Side-chain changes in a minibinder against a DUF35 domain-containing protein

The target, a DUF35 domain-containing protein from Actinomycetota, has the sequence: MDPVRTLDTGIASGVVTVLIDEPGGGSSTIQTPAADFEAAERGVAIGRRFIPWHRIRRYRWDLPPKEFADERRVSAQVRLVLDGENGTAEEHLVSADGFETAAFAVTMLLEDVADIAGGTVTVRRVGIPWHHVREYERIPADAQTDGEAPPERPDA

The starting minibinder, of 70 residues, has the sequence: STEELYHRLLRFLREHFPEDEPELYLVPDAETGRSYFAVLFEGETLWVPATAEAVERFMAGLRAYKARRQ

A model of the two together, with the target as the first chain:
């Protein structure tokens, strides 16, 4: 009987998944309790491991589902252009309310609610090292009309 | 108990999805006072309330998902 693996949420909650570029091609993931994760100036620390930023494509902080409160202020947005794995540009439109720039990365809040087999998939906070960020553009809220959204929304 | 649900879910995952190598964590959420299981499956985190009803529904749903998967 294996011991119960618990993620302590007293200080930091959730699961952090770090996506790492492998030299031979492909990617690998490391998953860790949020309490054991630290984004530092030169990379991320995961317990006793340290992984430099140039090896990191992104990290994803998956949080437990919250009560339904999808009341995000539709204010300013950010158009974020990322470096795709095949060299193509990947454009994303995210809320400025969760978008932050740090010395080593941009971070943003993304909610992606899906029901898979009775489990909920959510993505709460994503950090992307600057070397994977092509550009970003802040879009004032009055330049974005929700009911008349520009047809350039990706995948819509 | 939550621990019994954890082991039941873990055994289910190991019996039905050994090649997928899923990971399982118990995650208390102090903000809501509820606990969740985090099932790491196919590169996603599947959150399941730590209740008998939710776990049973999840296991049944995952079996149905497996049947639809190629």
């Amino acid at each position: 009987m294996d011991p119960v693996r618990t993620l302590d949420t007293g200080i930091a909650s959730g699961v952090v998944t770090v996506l790492i570029d492998e030299p031979g091609g492909g990617s690998s993931t490391i998953q860790t309790p949020a309490a054991d994760f630290e984004a530092a100036e030169r990379g991320v620390a995961i317990g006793r491991r340290f992984i430099p930023w140039h090896r990191i494509r992104r990290y994803r902080w998956d949080l437990p589902p919250k009560e339904f409160a999808d009341e995000r202020r539709v204010s300013a947005q950010v158009r974020l252009v990322l470096d795709g794995e095949n060299g193509t540009a990947e454009e994303h439109l995210v809320s400025a309310d969760g978008f932050e720039t740090a010395a080593f990365a941009v971070t943003m809040l993304l909610e992606d609610v899906a029901d898979i087999a009775g489990g909920t998939v959510t993505v709460r906070r994503v950090g992307i090292p600057w070397h994977h960020v092509r550009e970003y553009e802040r879009i004032p809220a009055d330049a974005q009309t929700d009911g008349e959204a520009p047809p350039e929304r990706p995948d819509a | 108990s939550t621990e019994e649900l954890y082991h039941r879910l873990l055994r289910f995952l190991r019996e039905h999805f050994p090649e997928d190598e899923p990971e399982l964590y118990l995650v208390p959420d102090a903000e809501t006072g509820r606990s969740y299981f985090a099932v790491l499956f196919e590169g996603e985190t599947l959150w399941v309330p730590a209740t008998a009803e939710a776990v049973e529904r999840f296991m049944a749903g995952l079996r149905a998902y497996k049947a639809r998967r190629q």

The site spans the target's N-terminal loop, Met1 to Leu7, and a surface of strands and loops including Gln31, Arg60 to Pro65 and Ile116 to Thr120. The binder's first helix and first strand meet the N-terminal loop, while its other strands and second helix cover the rest. All structures and binding effects are computed, not measured. Each mutant is made from, and compared with, the running best, initially the starting design.

1. With Pro28Trp and Thr45His, predicted binding is weaker. Binder Pro28 lies in a loop against target Thr6, and Thr45, in the third strand, hydrogen-bonds to target Asp62. Both replacements are bulkier and may crowd these contacts, but the mutant cannot be placed reliably, and neither change is isolated. Both are dropped.

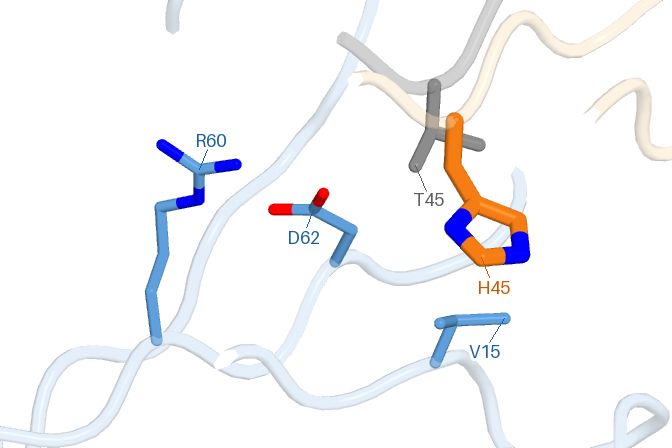
Thr45His near target Val15, Arg60 and Asp62, with the old side chain gray, the new one orange and target residues blue. The close-ups each come from a single predicted structure, whose polar contacts are dashed; the text goes by what most predictions agree on, which may be fewer bonds.

2. The mutant carrying Glu23His, Tyr25Leu and Leu40Glu is predicted to bind more weakly. In the binder's first strand, Glu23 forms a salt bridge with target Arg5 and Tyr25 hydrogen-bonds to it; in the second, Leu40 rests against target Gln31. The changes remove polar partners of the arginine and put a charge at a packing position. Any of these could matter, the pose is uncertain, and none is kept.

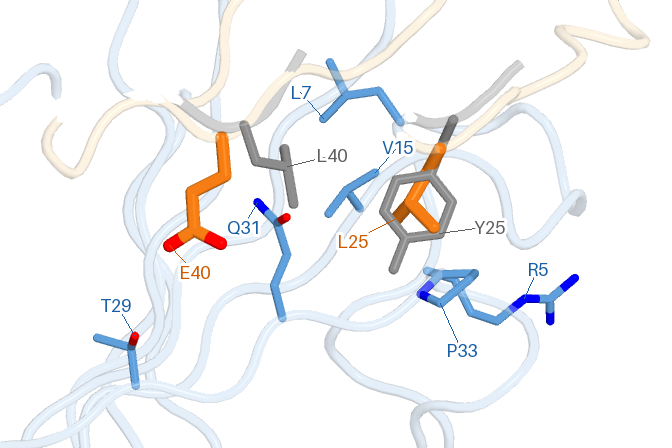
Tyr25Leu and Leu40Glu with target Arg5, Leu7, Val15, Thr29, Gln31 and Pro33.

3. Phe58Val makes predicted binding stronger and gives a new running best. In the binder's second helix, the phenylalanine lies against target Gly119, whereas the valine only grazes Ala117. Elsewhere, binder Tyr25 reaches target Pro33, and the backbones of binder Gly43 and Glu44 gain hydrogen bonds to target Gln31. The benefit therefore seems indirect, with the smaller side chain perhaps letting the binder settle differently.

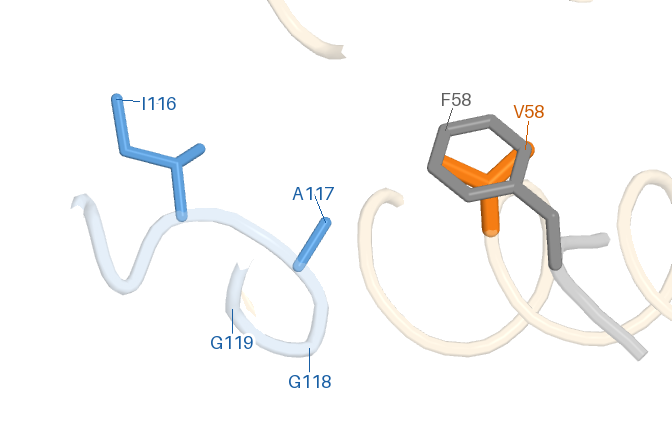
Phe58Val beside target Ile116, Ala117, Gly118 and Gly119.

4. For His7Trp with Leu10Tyr, predicted binding is much weaker, and the pair is discarded. Both sit in the binder's first helix, where His7 hydrogen-bonds to the backbone of target Asp2 and Leu10 brushes that residue. Larger rings may not fit beside the target's N-terminus, although no dependable pose shows this.

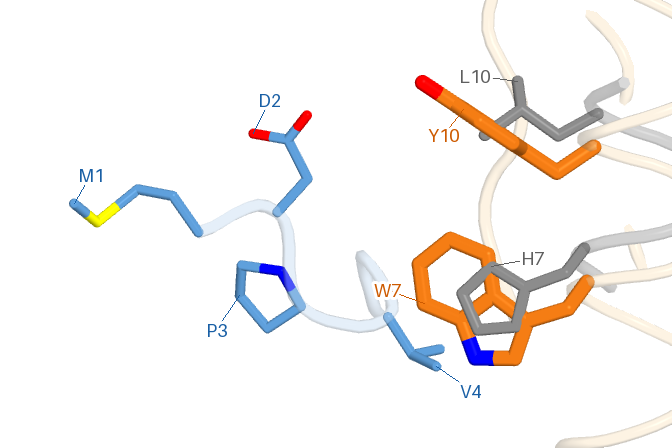
His7Trp and Leu10Tyr facing target Met1, Asp2, Pro3 and Val4.

5. Trp47Val is predicted to bind far more weakly. From the binder's third strand, the tryptophan covers target Asp62 to Pro65 and Thr122, and hydrogen-bonds to the Leu63 backbone. The mutant's placement is unresolved, but valine presumably cannot replace a broad ring against these prolines. Trp47 stays.

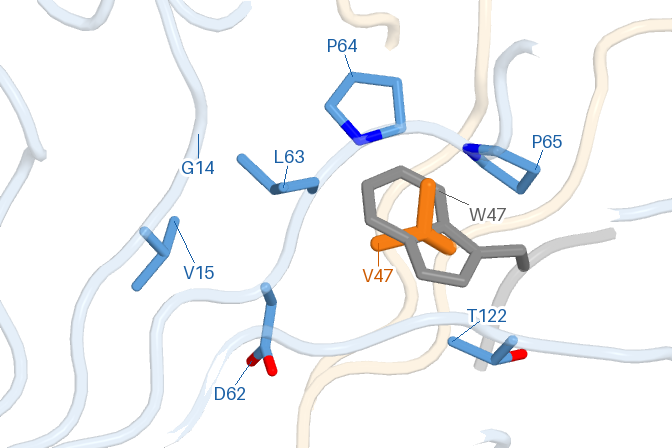
Trp47Val with target Gly14, Val15, Asp62 to Pro65 and Thr122.

6. Combining Arg14Tyr, Gly43Gln and Trp47Met leaves predicted binding much weaker, with no trustworthy pose. Binder Arg14, in the first helix, gives up the charge that pairs with target Asp2. Gly43, a loop residue whose backbone bonds to target Gln31 and Arg60, acquires a long side chain, and position 47 again loses its ring. The costs cannot be separated, and the set is dropped.

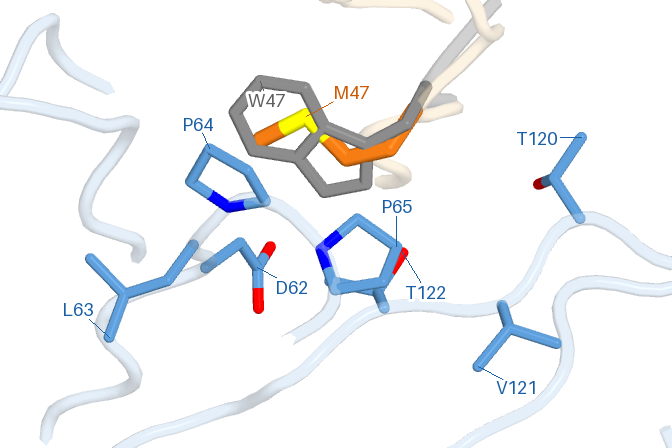
Trp47Met near target Asp62 to Pro65 and Thr120 to Thr122.

7. With Glu42Arg and Gly43Ala, the design is predicted to bind more tightly, and both are carried forward. Position 42, in the loop between the binder's second and third strands, has no lasting target contact before or after. Ala43 retains the backbone hydrogen bond to target Arg60 and adds contact with Thr29, though the bond to Gln31 is absent here. The methyl group is a plausible contributor, but the neighbouring charge reversal could also help.

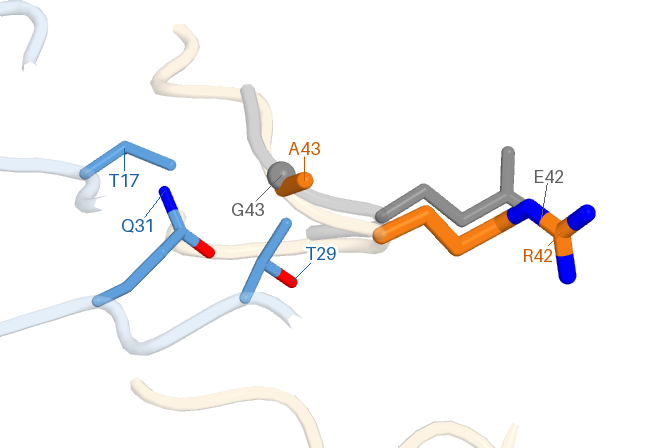
Gly43Ala and Glu42Arg near target Thr17, Thr29 and Gln31.

8. Predicted binding is far weaker for Ala43Thr, so the alanine remains. The mutant has no reliable pose. With binder Ala43 already against target Thr29, a branched side chain may lack room or strain the turn that bonds to target Arg60.

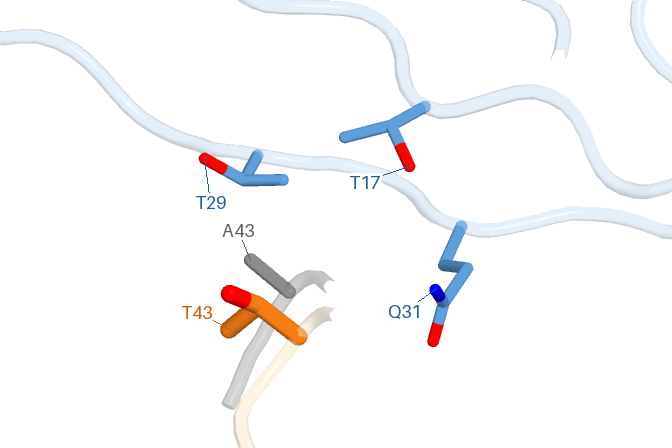
Ala43Thr beside target Thr17, Thr29 and Gln31.

9. Phe41Leu is predicted to bind much more weakly and is rejected. Binder Phe41, in the second strand, makes only glancing contact with target Gln31 and Ile116, which does not explain so large a loss. The mutant's pose is uncertain; the ring may support the binder's own fold.

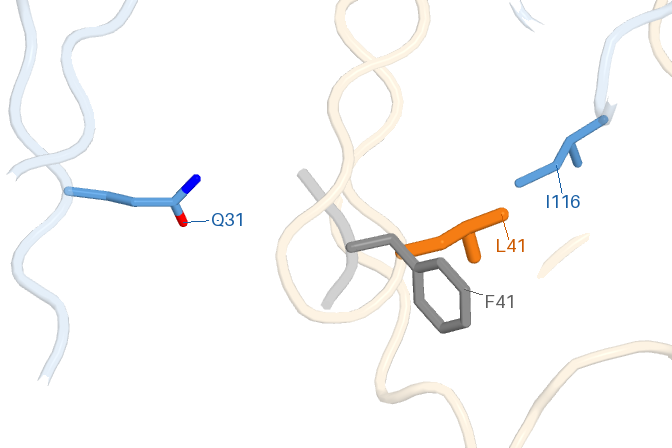
Phe41Leu with target Gln31 and Ile116.

10. Together, Tyr25Leu, Phe41Leu and Arg42Lys make predicted binding far weaker, and none is retained. Binder Tyr25 hydrogen-bonds to target Arg5 and lies against Leu7 and Pro33, while Arg42 has no persistent partner on the target. The mutant cannot be positioned with confidence. Since Phe41Leu alone produces a large loss, this result says little about the other changes.

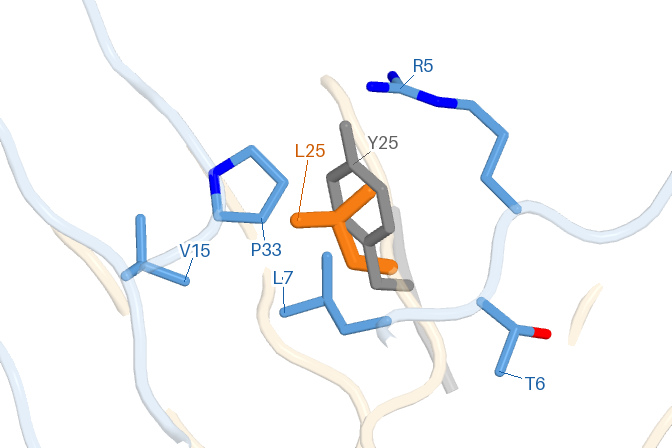
Tyr25Leu near target Arg5, Thr6, Leu7, Val15 and Pro33.

11. Glu44Gly gives much weaker predicted binding and is set aside. At the start of the binder's third strand, Glu44 forms salt bridges with target Arg60 and Arg124, and its backbone bonds to Gln31. Glycine offers the arginines no side chain and may loosen the strand, an inference made without a dependable pose.

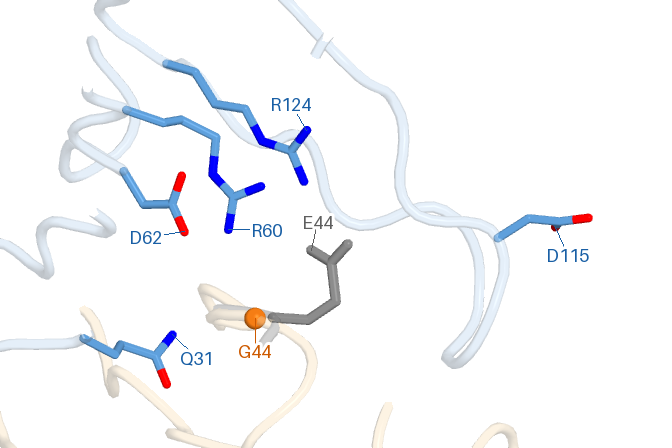
Glu44Gly with target Gln31, Arg60, Asp62, Asp115 and Arg124.

12. The mutant with Val27Glu, Asp29Asn and Trp47Tyr is predicted to bind more tightly and becomes the running best. In the binder's first strand, Glu27 keeps the valine's contact with target Leu7, extends to Thr9 and Pro64, and hydrogen-bonds to Ser13 and the Gly14 backbone. Binder loop position 29 has no regular target contact either way. Tyr47 still covers target Leu63 to Pro65, but lacks the tryptophan's hydrogen bond and wider reach. Binder Tyr36 gains target Pro64, while binder Pro28 and Leu46 lose target Thr9 and Ile116, respectively. The glutamate's polar contacts are a likely source of the gain, though it is not tested alone.

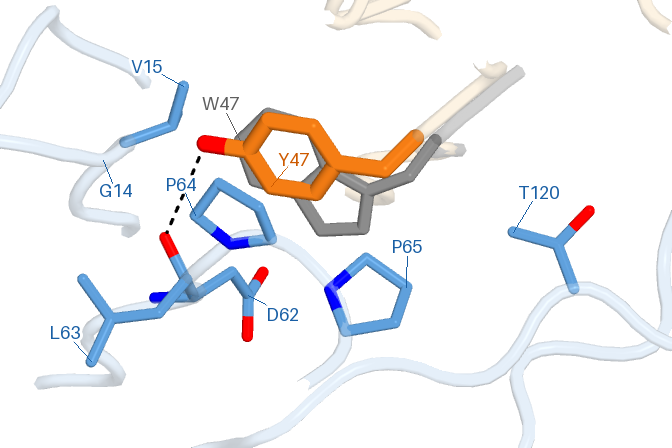
Trp47Tyr with target Gly14, Val15, Asp62 to Pro65 and Thr120.

13. With Tyr25Thr, predicted binding is far weaker, and the tyrosine is kept. The mutant's pose is unresolved. A short, polar threonine probably cannot supply the surface that binder Tyr25 presents to target Arg5, Leu7 and Pro33.

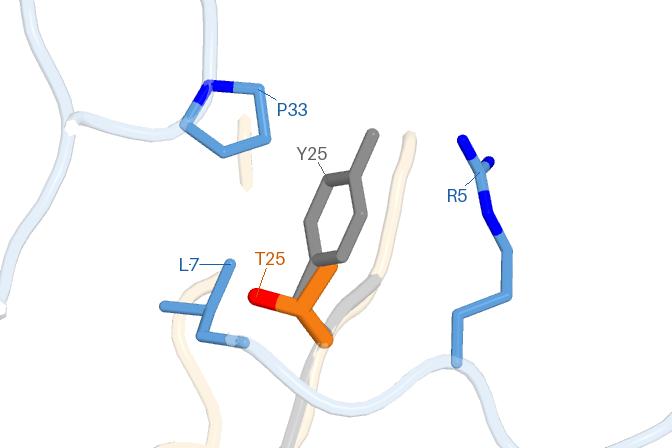
Tyr25Thr, laid onto the earlier design's pose, with target Arg5, Leu7 and Pro33.

14. Tyr25Leu with Glu44Gln leaves predicted binding about the same, so the running best stands. Binder Leu25 still lies against target Arg5 and Leu7, without the hydrogen bond or the Pro33 contact. Binder Gln44 keeps the backbone bond to target Gln31, loses contact with Ile116, and exchanges the Arg124 salt bridge for a hydrogen bond. Unless the effects offset each other, nonpolar bulk seems sufficient at 25, and a neutral polar side chain at 44.

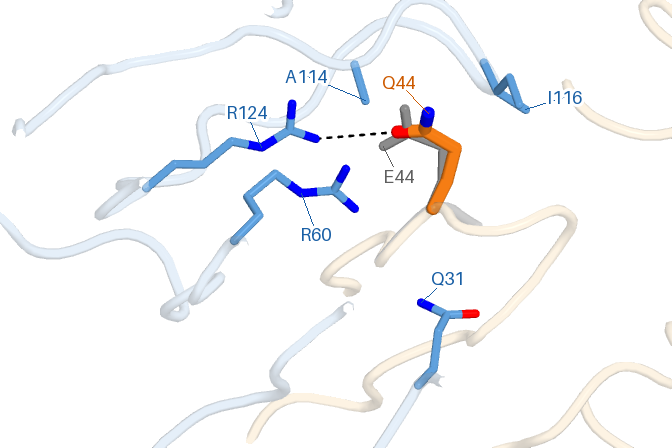
Glu44Gln near target Gln31, Arg60, Ala114, Ile116 and Arg124.

15. Tyr47Val, Gly61Val and Leu62Val together are predicted to bind much more weakly and are discarded. In the binder's second helix, Gly61 skims target Ile116 and Ala117, and Leu62 touches Ala117; valine is generally a poor helix former. No reliable pose emerges, but losing the ring over target Leu63 to Pro65 could suffice, as mutant 5 suggests.

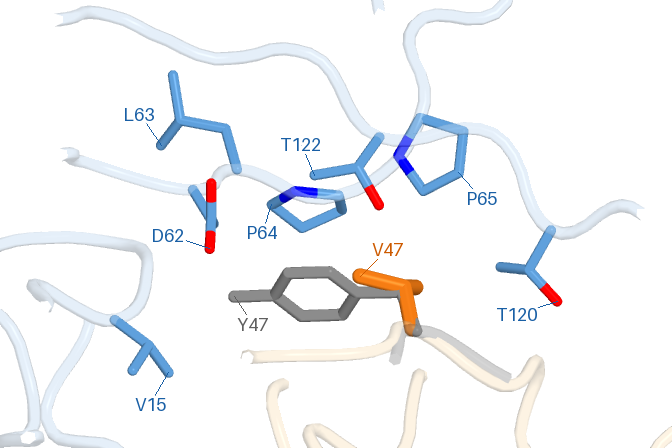
Tyr47Val, laid onto the earlier design's pose, with target Val15, Asp62 to Pro65, Thr120 and Thr122.

16. For Arg14His with Ala43His, predicted binding is far weaker, and neither is kept. Histidine is a poor substitute in the salt bridge from binder Arg14 to target Asp2, and is much larger than the alanine facing target Thr29. Crowding at 43 would agree with mutant 8, but the pose is uncertain and either change may contribute.

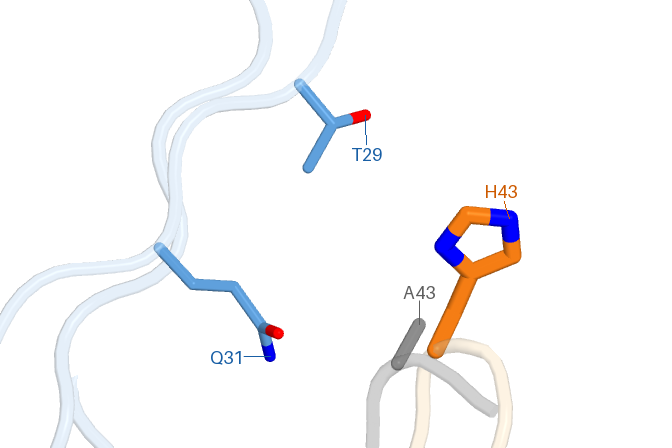
Ala43His beside target Thr29 and Gln31.

17. Pro28Phe with Glu44Trp is predicted to bind far more weakly and is dropped. One large ring replaces the binder's proline against target Thr6, and another replaces the glutamate paired with target Arg124. Excess bulk or the loss of a polar partner may be responsible, although the mutant cannot be placed well enough to tell.

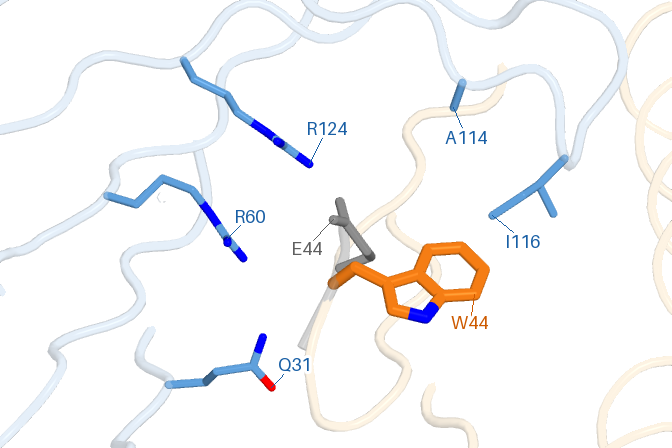
Glu44Trp with target Gln31, Arg60, Ala114, Ile116 and Arg124.

18. Tyr47Trp makes predicted binding stronger and is retained. The restored tryptophan keeps the contacts with target Leu63 to Pro65, adds Gly14, Val15 and Asp62, and recovers the hydrogen bond to the Leu63 backbone. Its larger ring and NH donor apparently suit this surface better than tyrosine does. By implication, the gain in mutant 12 comes from Val27Glu, Asp29Asn or both.

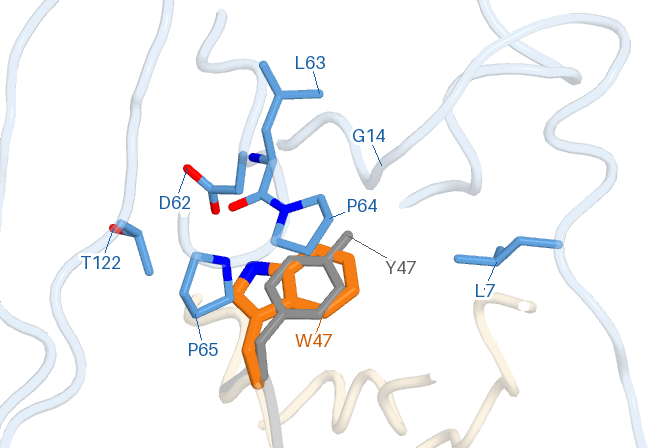
Tyr47Trp with target Leu7, Gly14, Asp62 to Pro65 and Thr122.

Mutant 18 is the overall best. It differs from the start by Val27Glu, Asp29Asn, Glu42Arg, Gly43Ala and Phe58Val, has a confidently modelled interface, and is predicted to bind much more tightly.

Its sequence is: STEELYHRLLRFLREHFPEDEPELYLEPNAETGRSYFAVLFRAETLWVPATAEAVERVMAGLRAYKARRQ

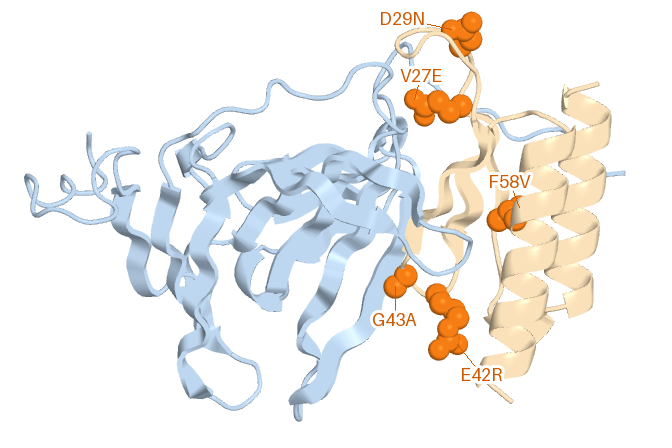
The final complex, with the target pale blue, the binder pale orange and side chains that differ from the start as orange spheres.

Against this target, the predictions favor a large aromatic residue at binder position 47, preferably tryptophan, over target Leu63 to Pro65. Along the target's N-terminal loop, they favor tyrosine at binder position 25, with leucine apparently tolerated, beside the backbone pairing of binder Leu26 with target Arg5 and Leu7. Glutamate at 27, reaching target Ser13 and Gly14, and alanine at 43, against target Thr29, are favored as parts of combined changes. Binder position 44 suits glutamate or glutamine near the target's arginines, and valine is preferred to phenylalanine at 58.

The best design also preserves binder His7 and Arg14 at target Asp2, Glu23 at target Arg5, Pro28 at target Thr6, Leu40 at target Gln31 and Thr45 at target Asp62, though none is tested singly. The predictions argue against valine at 47, threonine at 25, glycine at 44, leucine in place of Phe41, and side chains larger than alanine at 43.